# Nanobody design against a DUF4174 domain-containing protein

The target was a DUF4174 domain-containing protein from Bacteroidota.

Target sequence: MNYLKKILFALPLFGALLGSAQDLSKHKWENRLILLITDDENNSTFKSQIVEFRKDLTGLNERKLIIYQVMPGEYKTGLNGETKIKSSRLYKDYKKSDAGFEVVLLGLDGGVKLQQNELLSLEKLYATIDAMPMRRREIERK

Starting nanobody (VHH), numbered sequentially along the chain: DVQLQESGGGLVQAGGSLRLSCAASGSTSRVNIMGWWRQAPGKEREFVARINNGVSTKLADSVKGRFTISIDSAENTLALQMNRLKPEDTAVYYCFAEGVLEYWGQGTQVTVSS

Predicted starting complex, target first:
Amino acid sequence: MNYLKKILFALPLFGALLGSAQDLSKHKWENRLILLITDDENNSTFKSQIVEFRKDLTGLNERKLIIYQVMPGEYKTGLNGETKIKSSRLYKDYKKSDAGFEVVLLGLDGGVKLQQNELLSLEKLYATIDAMPMRRREIERK
Amino acid sequence: DVQLQESGGGLVQAGGSLRLSCAASGSTSRVNIMGWWRQAPGKEREFVARINNGVSTKLADSVKGRFTISIDSAENTLALQMNRLKPEDTAVYYCFAEGVLEYWGQGTQVTVSS
């Protein structure tokens, strides 16, 4: 309630970035992406996935992750679902199963590196990302 | 969490300059992208500029050569230097920060008079 009023006060009037804002190419070679694809925001695995990722926001951000919550007719940006964009393109492009939930990891090159219907643990996510050559280069530069 | 507060907006004559600031508080090491969007009355919100990981910058074509984006990490502030302002730059300018979570400021009005 109060968060929504604060967000709406600060939120641009729109919705107006509908369709054109879903071009994921802007993230190529900048960020890794996670798509949380759910048919219903009340899906229990989807909600558990949000909880799992909130356990270590720092580790997710260190790996340059950007999160999209993807539904059949819209997507939301961030693990907090801050901005909603009406579009079915991400769902159509990435949903592969009839399950009510899927999680997709896109690498820096924009390629799918992992896609599954069950909860993706932080351990498995980090093991997958940390094995990537570009991730090792990031670690060495720190 | 991260909280964003814009400042530096105001009224300026065409050809003038303004410097917008966005103060970030909270866990700012938890964001990868910071930047600016703007919205003119009756128009769609549009991208202005972003800086990724403190080093990789991108500006909208309409502002290239006139606007510069930077971060002062000692002050946890994002800046947008706007030079050679035109009436078409008139808009509410929003700071945003993006990582695993997405954050927006409340906006600051920039008005460029002819």

All structures and binding effects below came from model predictions, and experiments might show something different.

## Step 1: E98N and V100T

With E98N and V100T in CDR3, the nanobody was expected to be a much weaker binder than the starting design, which remained the parent. E98 had rested against target I66, whereas the shorter asparagine only grazed it. V100 had nestled among target L60, N61, I67 and L79. Threonine kept the backbone hydrogen bond to L79 and the packing with L60 and I67, but lost the rest. A hydroxyl probably suited this largely hydrophobic site poorly, although the two replacements were not separated.

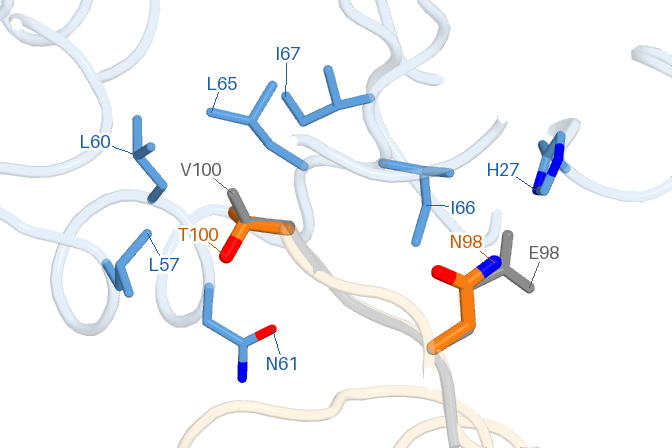
V100T and E98N near target L60, N61, I66 and I67, with old side chains in gray, new ones in orange and target residues in blue. These views use one predicted model apiece and draw its polar contacts as dashes; the text goes by what most predictions agree on, which may be fewer bonds.

## Step 2: R50Q

R50Q in CDR2 made little difference in silico and was not kept. Arginine and glutamine alike only brushed target K26. The pose shifted, bringing binder I33 against target I66 and binder K58 against K26, while binder N52 lost its hydrogen bond to target E30. These changes may have offset each other.

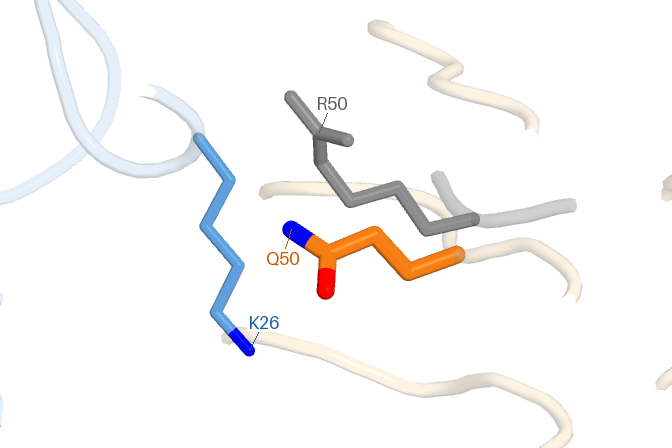
R50Q beside target K26.

## Step 3: N52G and G99D

Combining N52G in CDR2 with G99D in CDR3 gave a large predicted loss, so the parent stayed. The variant could not be placed reliably on the target. In the parent, N52 had hydrogen-bonded to target E30 and N31, which a glycine has no side chain to do. G99 had lain close to target N61, L65, I66 and I67, where a charged aspartate might have been hard to accommodate. Either replacement could have been responsible.

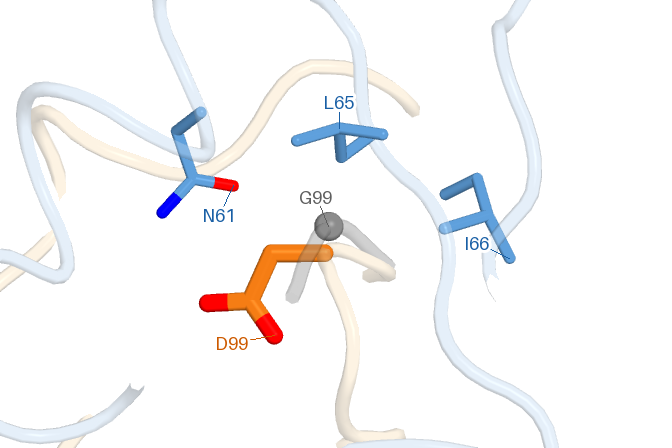
G99D near target N61, L65 and I66, with the variant laid onto the earlier design's pose.

## Step 4: R30H

The CDR1 replacement R30H was predicted to boost binding, and this variant became the parent. Histidine lay against target L57, as arginine had. The backbone hydrogen bonds from binder positions 30 and 100 to target N61 disappeared, but binder S29 now bonded to N61 through its backbone and also hydrogen-bonded to target T58. The more compact side chain may have let the loop settle better against this helix.

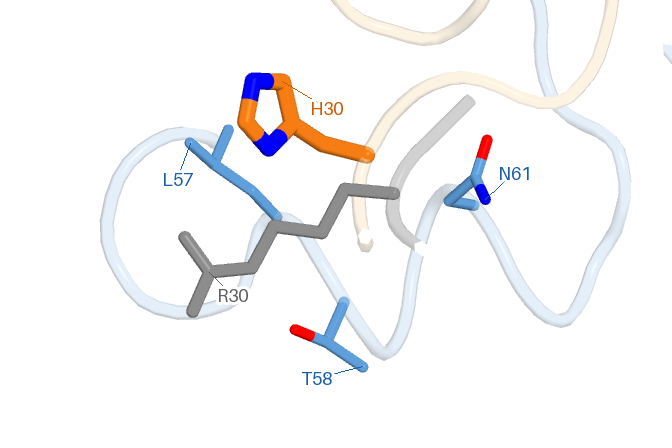
R30H with target L57, T58 and N61.

## Step 5: R50Q

On the H30 parent, R50Q underperformed in silico and was dropped. Here R50 had formed a salt bridge with target E30 and a hydrogen bond to the backbone of target K26, while the shorter, neutral glutamine made no lasting contact. Binder S29 also lost its bonds to target T58 and N61. The arginine had more to lose in this pose than in step 2, which probably explained the different result.

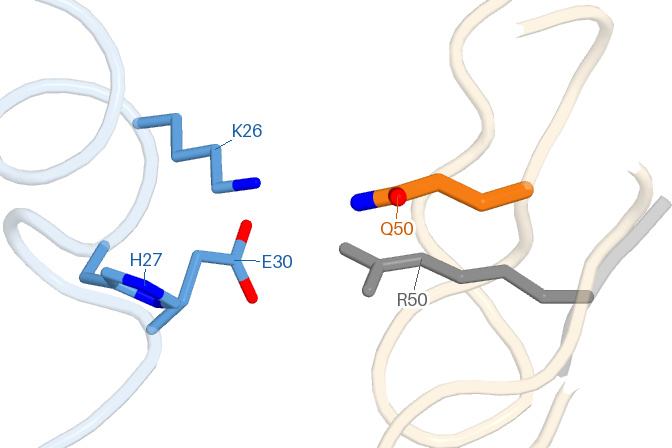
R50Q near target K26, H27 and E30.

## Step 6: G99N and Y103F

Together, G99N and Y103F in CDR3 were expected to reduce affinity sharply, and neither was carried forward. Position 103 had no stable target contact as either tyrosine or phenylalanine. The new N99 pressed against target N61, while binder H30 left target L57 and binder S29 lost its hydrogen bonds to T58 and N61. A side chain at 99 may have displaced CDR1, though this pair could not establish that.

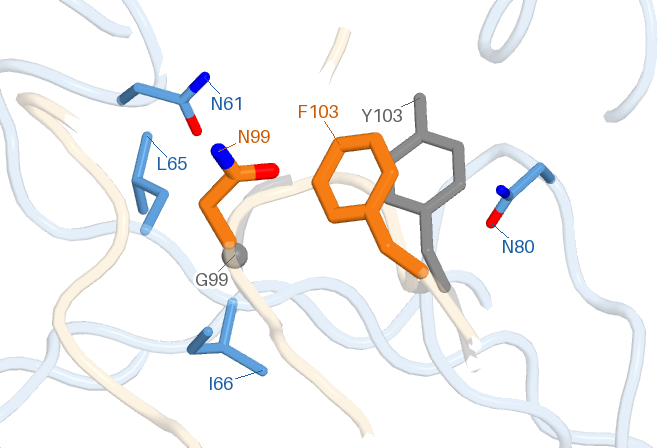
G99N and Y103F with target N61, L65, I66 and N80.

## Step 7: R50Q and E102G

The variant carrying R50Q and the CDR3 replacement E102G outperformed the parent in silico and took its place. Q50 gave up the salt bridge to target E30, but now leaned on target K26 and hydrogen-bonded to it. G102 kept the backbone bond to target N80 while losing the glutamate's contacts with T77, T83 and E82. Elsewhere, binder N32 and I33 met target I66 and binder F47 met K26, although N32 let go of target N61.

Because R50Q alone had underperformed on the same parent, the gain pointed to E102G, at least alongside Q50. Removing a negative charge beside target E82, or making the loop more flexible, may have allowed a better fit.

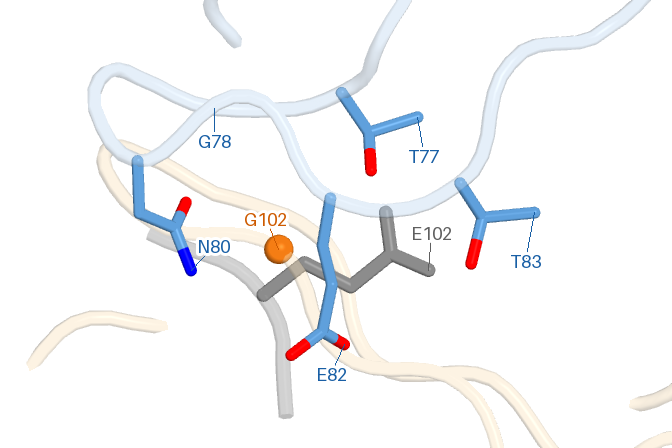
E102G near target T77, N80, E82 and T83.

## Step 8: N52L and N53Y

A predicted loss followed N52L and N53Y in CDR2, leaving the parent unchanged. Leucine still touched target E30 but could not reproduce the asparagine's hydrogen bond to target N31. Position 53 found no consistent partner before or after. Binder N32 picked up a bond to N31 and came away from target I66. This polar target loop plausibly preferred a polar residue at 52, but the tyrosine could also have contributed.

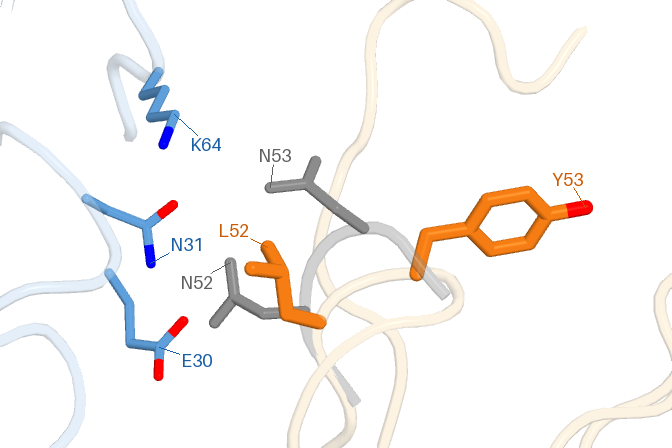
N52L and N53Y beside target E30, N31 and K64.

## Step 9: I33H and S56A

I33H in CDR1 and S56A in CDR2 left predicted binding about level, and the pair was not adopted. Histidine preserved the isoleucine's contact with target I66, reached H27 and hydrogen-bonded to N31. Alanine lacked the hydroxyl that had linked S56 to target E30, and binder N52 lost its own bond to N31. The new polar contacts seemed to have been traded for old ones.

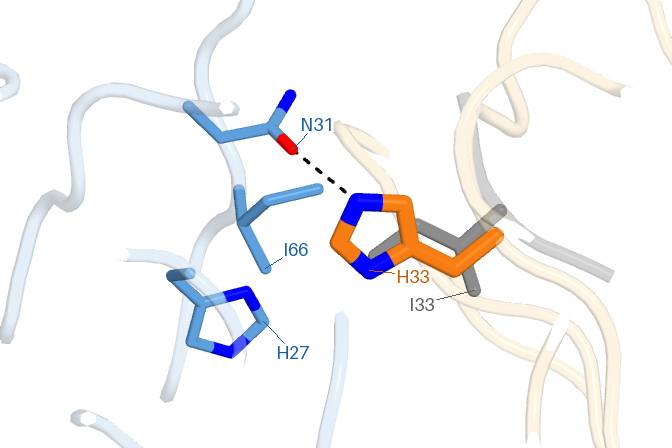
I33H with target H27, N31 and I66.

## Step 10: K58D

Reversing a CDR2 charge with K58D had no clear effect on predicted affinity, so K58 was retained. Both side chains lay against target K26. Aspartate might have attracted that lysine, but no salt bridge appeared, suggesting that charge mattered little here.

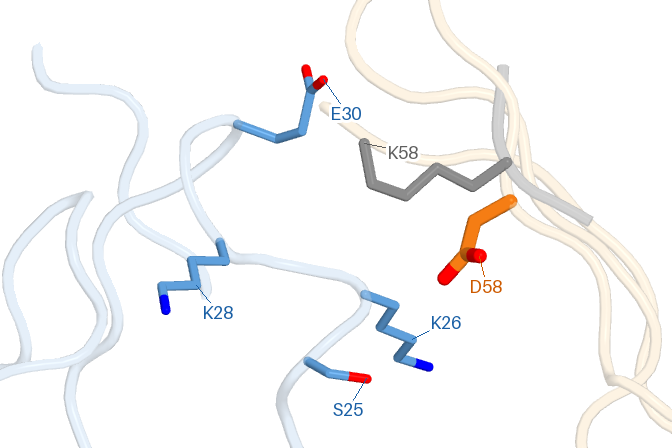
K58D near target S25, K26, K28 and E30.

## Step 11: G99R and G102V

The CDR3 pair G99R and G102V was predicted to diminish binding greatly and was discarded. In this parent, G99 had made a backbone-to-backbone hydrogen bond with target I67. Arginine lost it and lay against target N61 instead, while binder S29, H30 and N32 lost contacts with target N61, L57 and I66, respectively. V102 kept the backbone bond to target N80 and added contact with T77. The contacts suggested crowding at 99, without ruling out a cost from the valine.

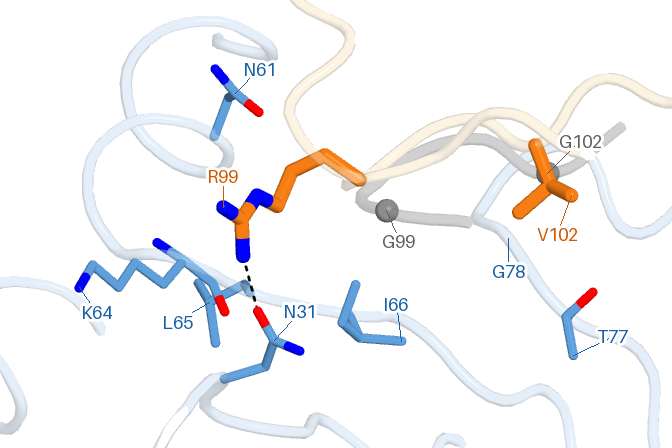
G102V and G99R with target N61, L65, I66, T77 and G78.

## Step 12: Y103R

With Y103R in CDR3, the design was expected to be a weaker binder, and the parent stood. Tyrosine had only skimmed target T77, N80 and E82. Arginine formed a salt bridge with E82, and binder N32 regained a hydrogen bond to target N61. These added contacts did not explain the loss.

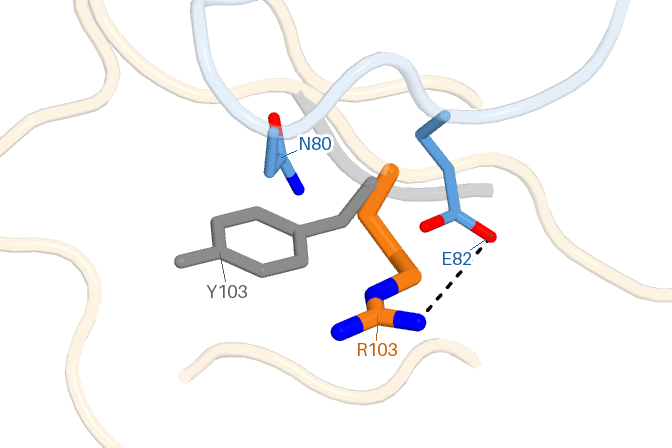
Y103R beside target N80 and E82.

## Step 13: K58P

K58P in CDR2 performed much like the parent in silico and was not kept. Proline touched target K26, as lysine had. Binder E44 gained a salt bridge to target K86, and binder N52 and N53 bonded to the target backbone at K26 and E30, but binder E98 lost its salt bridge to K26. Together with step 10, this suggested that position 58 was tolerant.

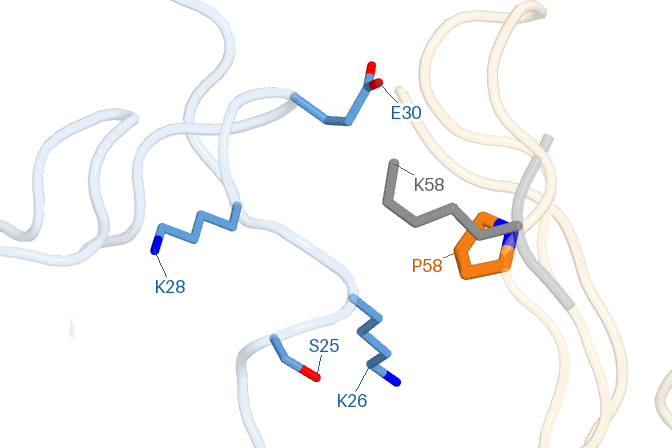
K58P near target S25, K26, K28 and E30.

## Step 14: G99L

On its own, G99L in CDR3 produced a large predicted loss and was rejected. The backbone bond to target I67 disappeared, and leucine made only marginal contact with target G78. Binder L101 gained contacts with target L57 and L79, but CDR1 lost the same contacts as in step 11. This isolated replacement suggested that glycine let the loop approach the target strand more closely than a side chain would allow.

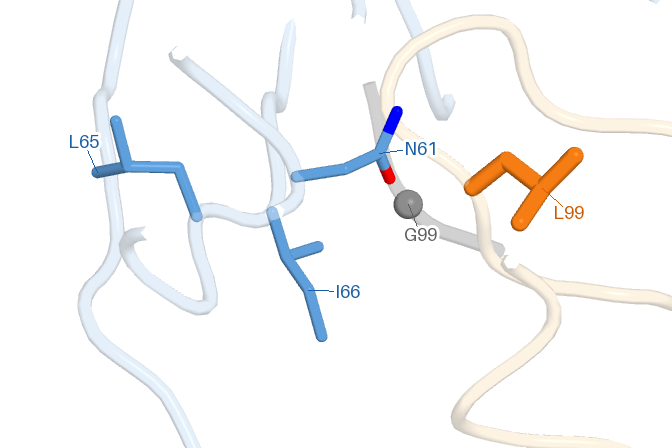
G99L with target N61, L65 and I66.

## Step 15: G99A and L101I

G99A with L101I, both in CDR3, underperformed badly in silico, and the parent was retained. Even alanine lost the backbone bond to target I67, and CDR1 again lost contacts with target L57, N61 and I66. I101 kept the leucine's contact with target N80 and added L79. Its own effect was not isolated, but the familiar pattern suggested that even a methyl group at 99 was too much.

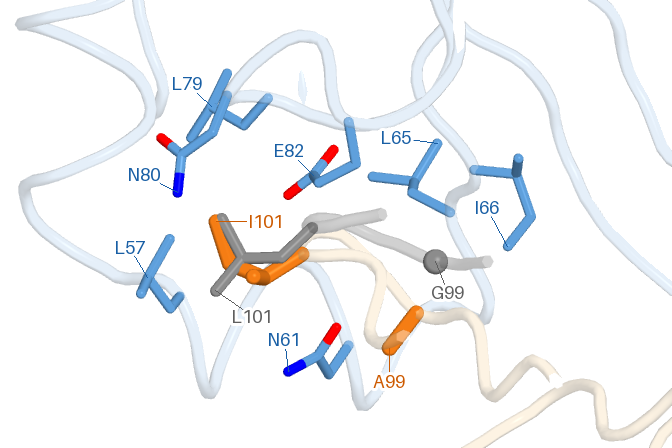
L101I and G99A near target N61, L65, I66, L79 and N80.

## Step 16: N32W and E98L

N32W in CDR1 and E98L in CDR3 were together expected to enhance affinity, and both passed into the new parent. N32 had touched target I66. Tryptophan instead spread against target N31 and K64 and hydrogen-bonded to N61, including its backbone. L98 gave up the glutamate's salt bridge to target K26 and hydrogen bond to Y68, but kept the packing with Y68 and T77 and added I66. Binder Q50 also lost its hydrogen bond to K26.

Covering these strand residues with a hydrophobic side chain, and adding a broad ring that could still donate a hydrogen bond, may have outweighed the lost polar contacts. Neither replacement was tried alone.

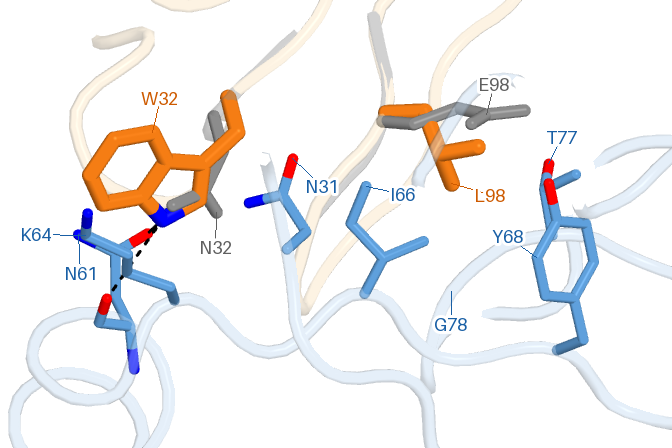
E98L and N32W with target N31, N61, K64, I66, Y68 and T77.

## Step 17: S29D

Predicted binding was essentially unchanged by S29D in CDR1, and the serine was kept. Its backbone had hydrogen-bonded to target N61, whereas aspartate held no persistent contact. That bond therefore seemed dispensable in this parent.

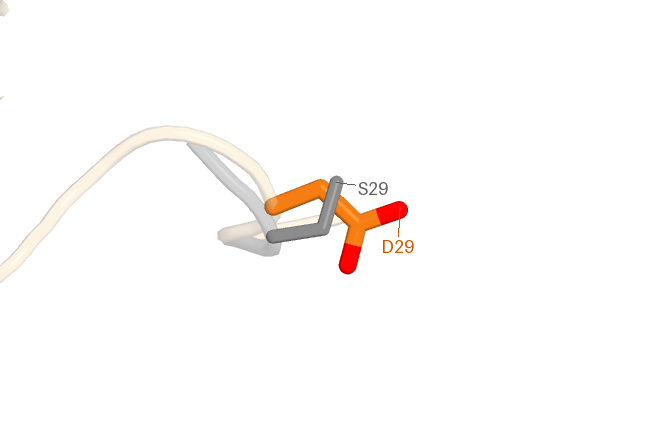
S29D, with no target residue close enough to be drawn.

## Step 18: V100M and G102V

V100M and G102V in CDR3 were expected to make a far weaker binder, so the parent stayed. No dependable pose emerged. V100 had fitted against target L60, N61 and L79, with backbone bonds to L65 and L79, and G102 had bonded to the target at N80. The longer methionine may have overfilled its site, or valine may have restricted the loop at 102.

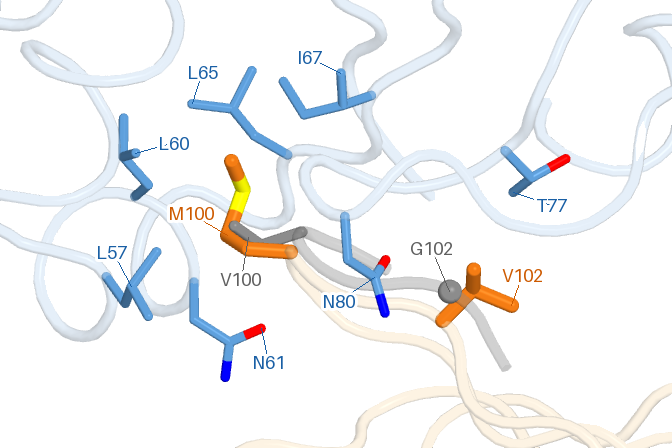
V100M and G102V near target L60, N61, L65, T77 and N80.

## The final design

The best design came from step 16 and carried R30H, N32W, R50Q, E98L and E102G. It far outperformed the starting nanobody in silico, and its interface was predicted with confidence.

Final sequence: DVQLQESGGGLVQAGGSLRLSCAASGSTSHVWIMGWWRQAPGKEREFVAQINNGVSTKLADSVKGRFTISIDSAENTLALQMNRLKPEDTAVYYCFALGVLGYWGQGTQVTVSS

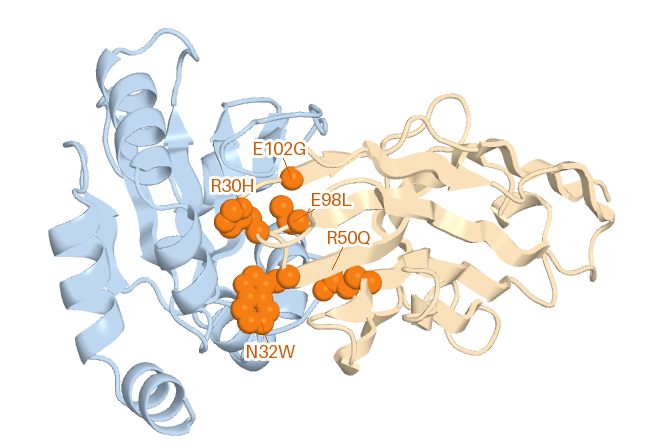
The whole final complex, with the target in pale blue, the binder in pale orange and side chains that differ from the start as orange spheres.

## What the predictions favored

The predictions favored a CDR3 lying close against the target, with backbone hydrogen bonds from binder G99 to target I67, V100 to L65 and L79, and G102 to N80. Glycine at 99 was the clearest preference, since every variant with a side chain there showed a large predicted loss. The best design flanked it with hydrophobic residues, L98 over target I66, Y68 and T77, and V100 against target L60 and L79. Threonine or methionine at 100 and valine at 102 appeared only in pairs that fared very poorly, making them choices to avoid provisionally.

In CDR1, the models preferred histidine to arginine at 30, against target L57, and favored a large aromatic hydrogen-bond donor at 32, beside target N61 and K64, when paired with L98. In CDR2, the best design kept small polar residues, N52 and S56, facing target E30 and N31, while Q50 was favored only alongside G102. Binder positions 29 and 58 tolerated the replacements tried. Salt bridges were a poor guide to predicted affinity: adding one to target E82 through Y103R came with a loss, and the gains in steps 7 and 16 each gave one up.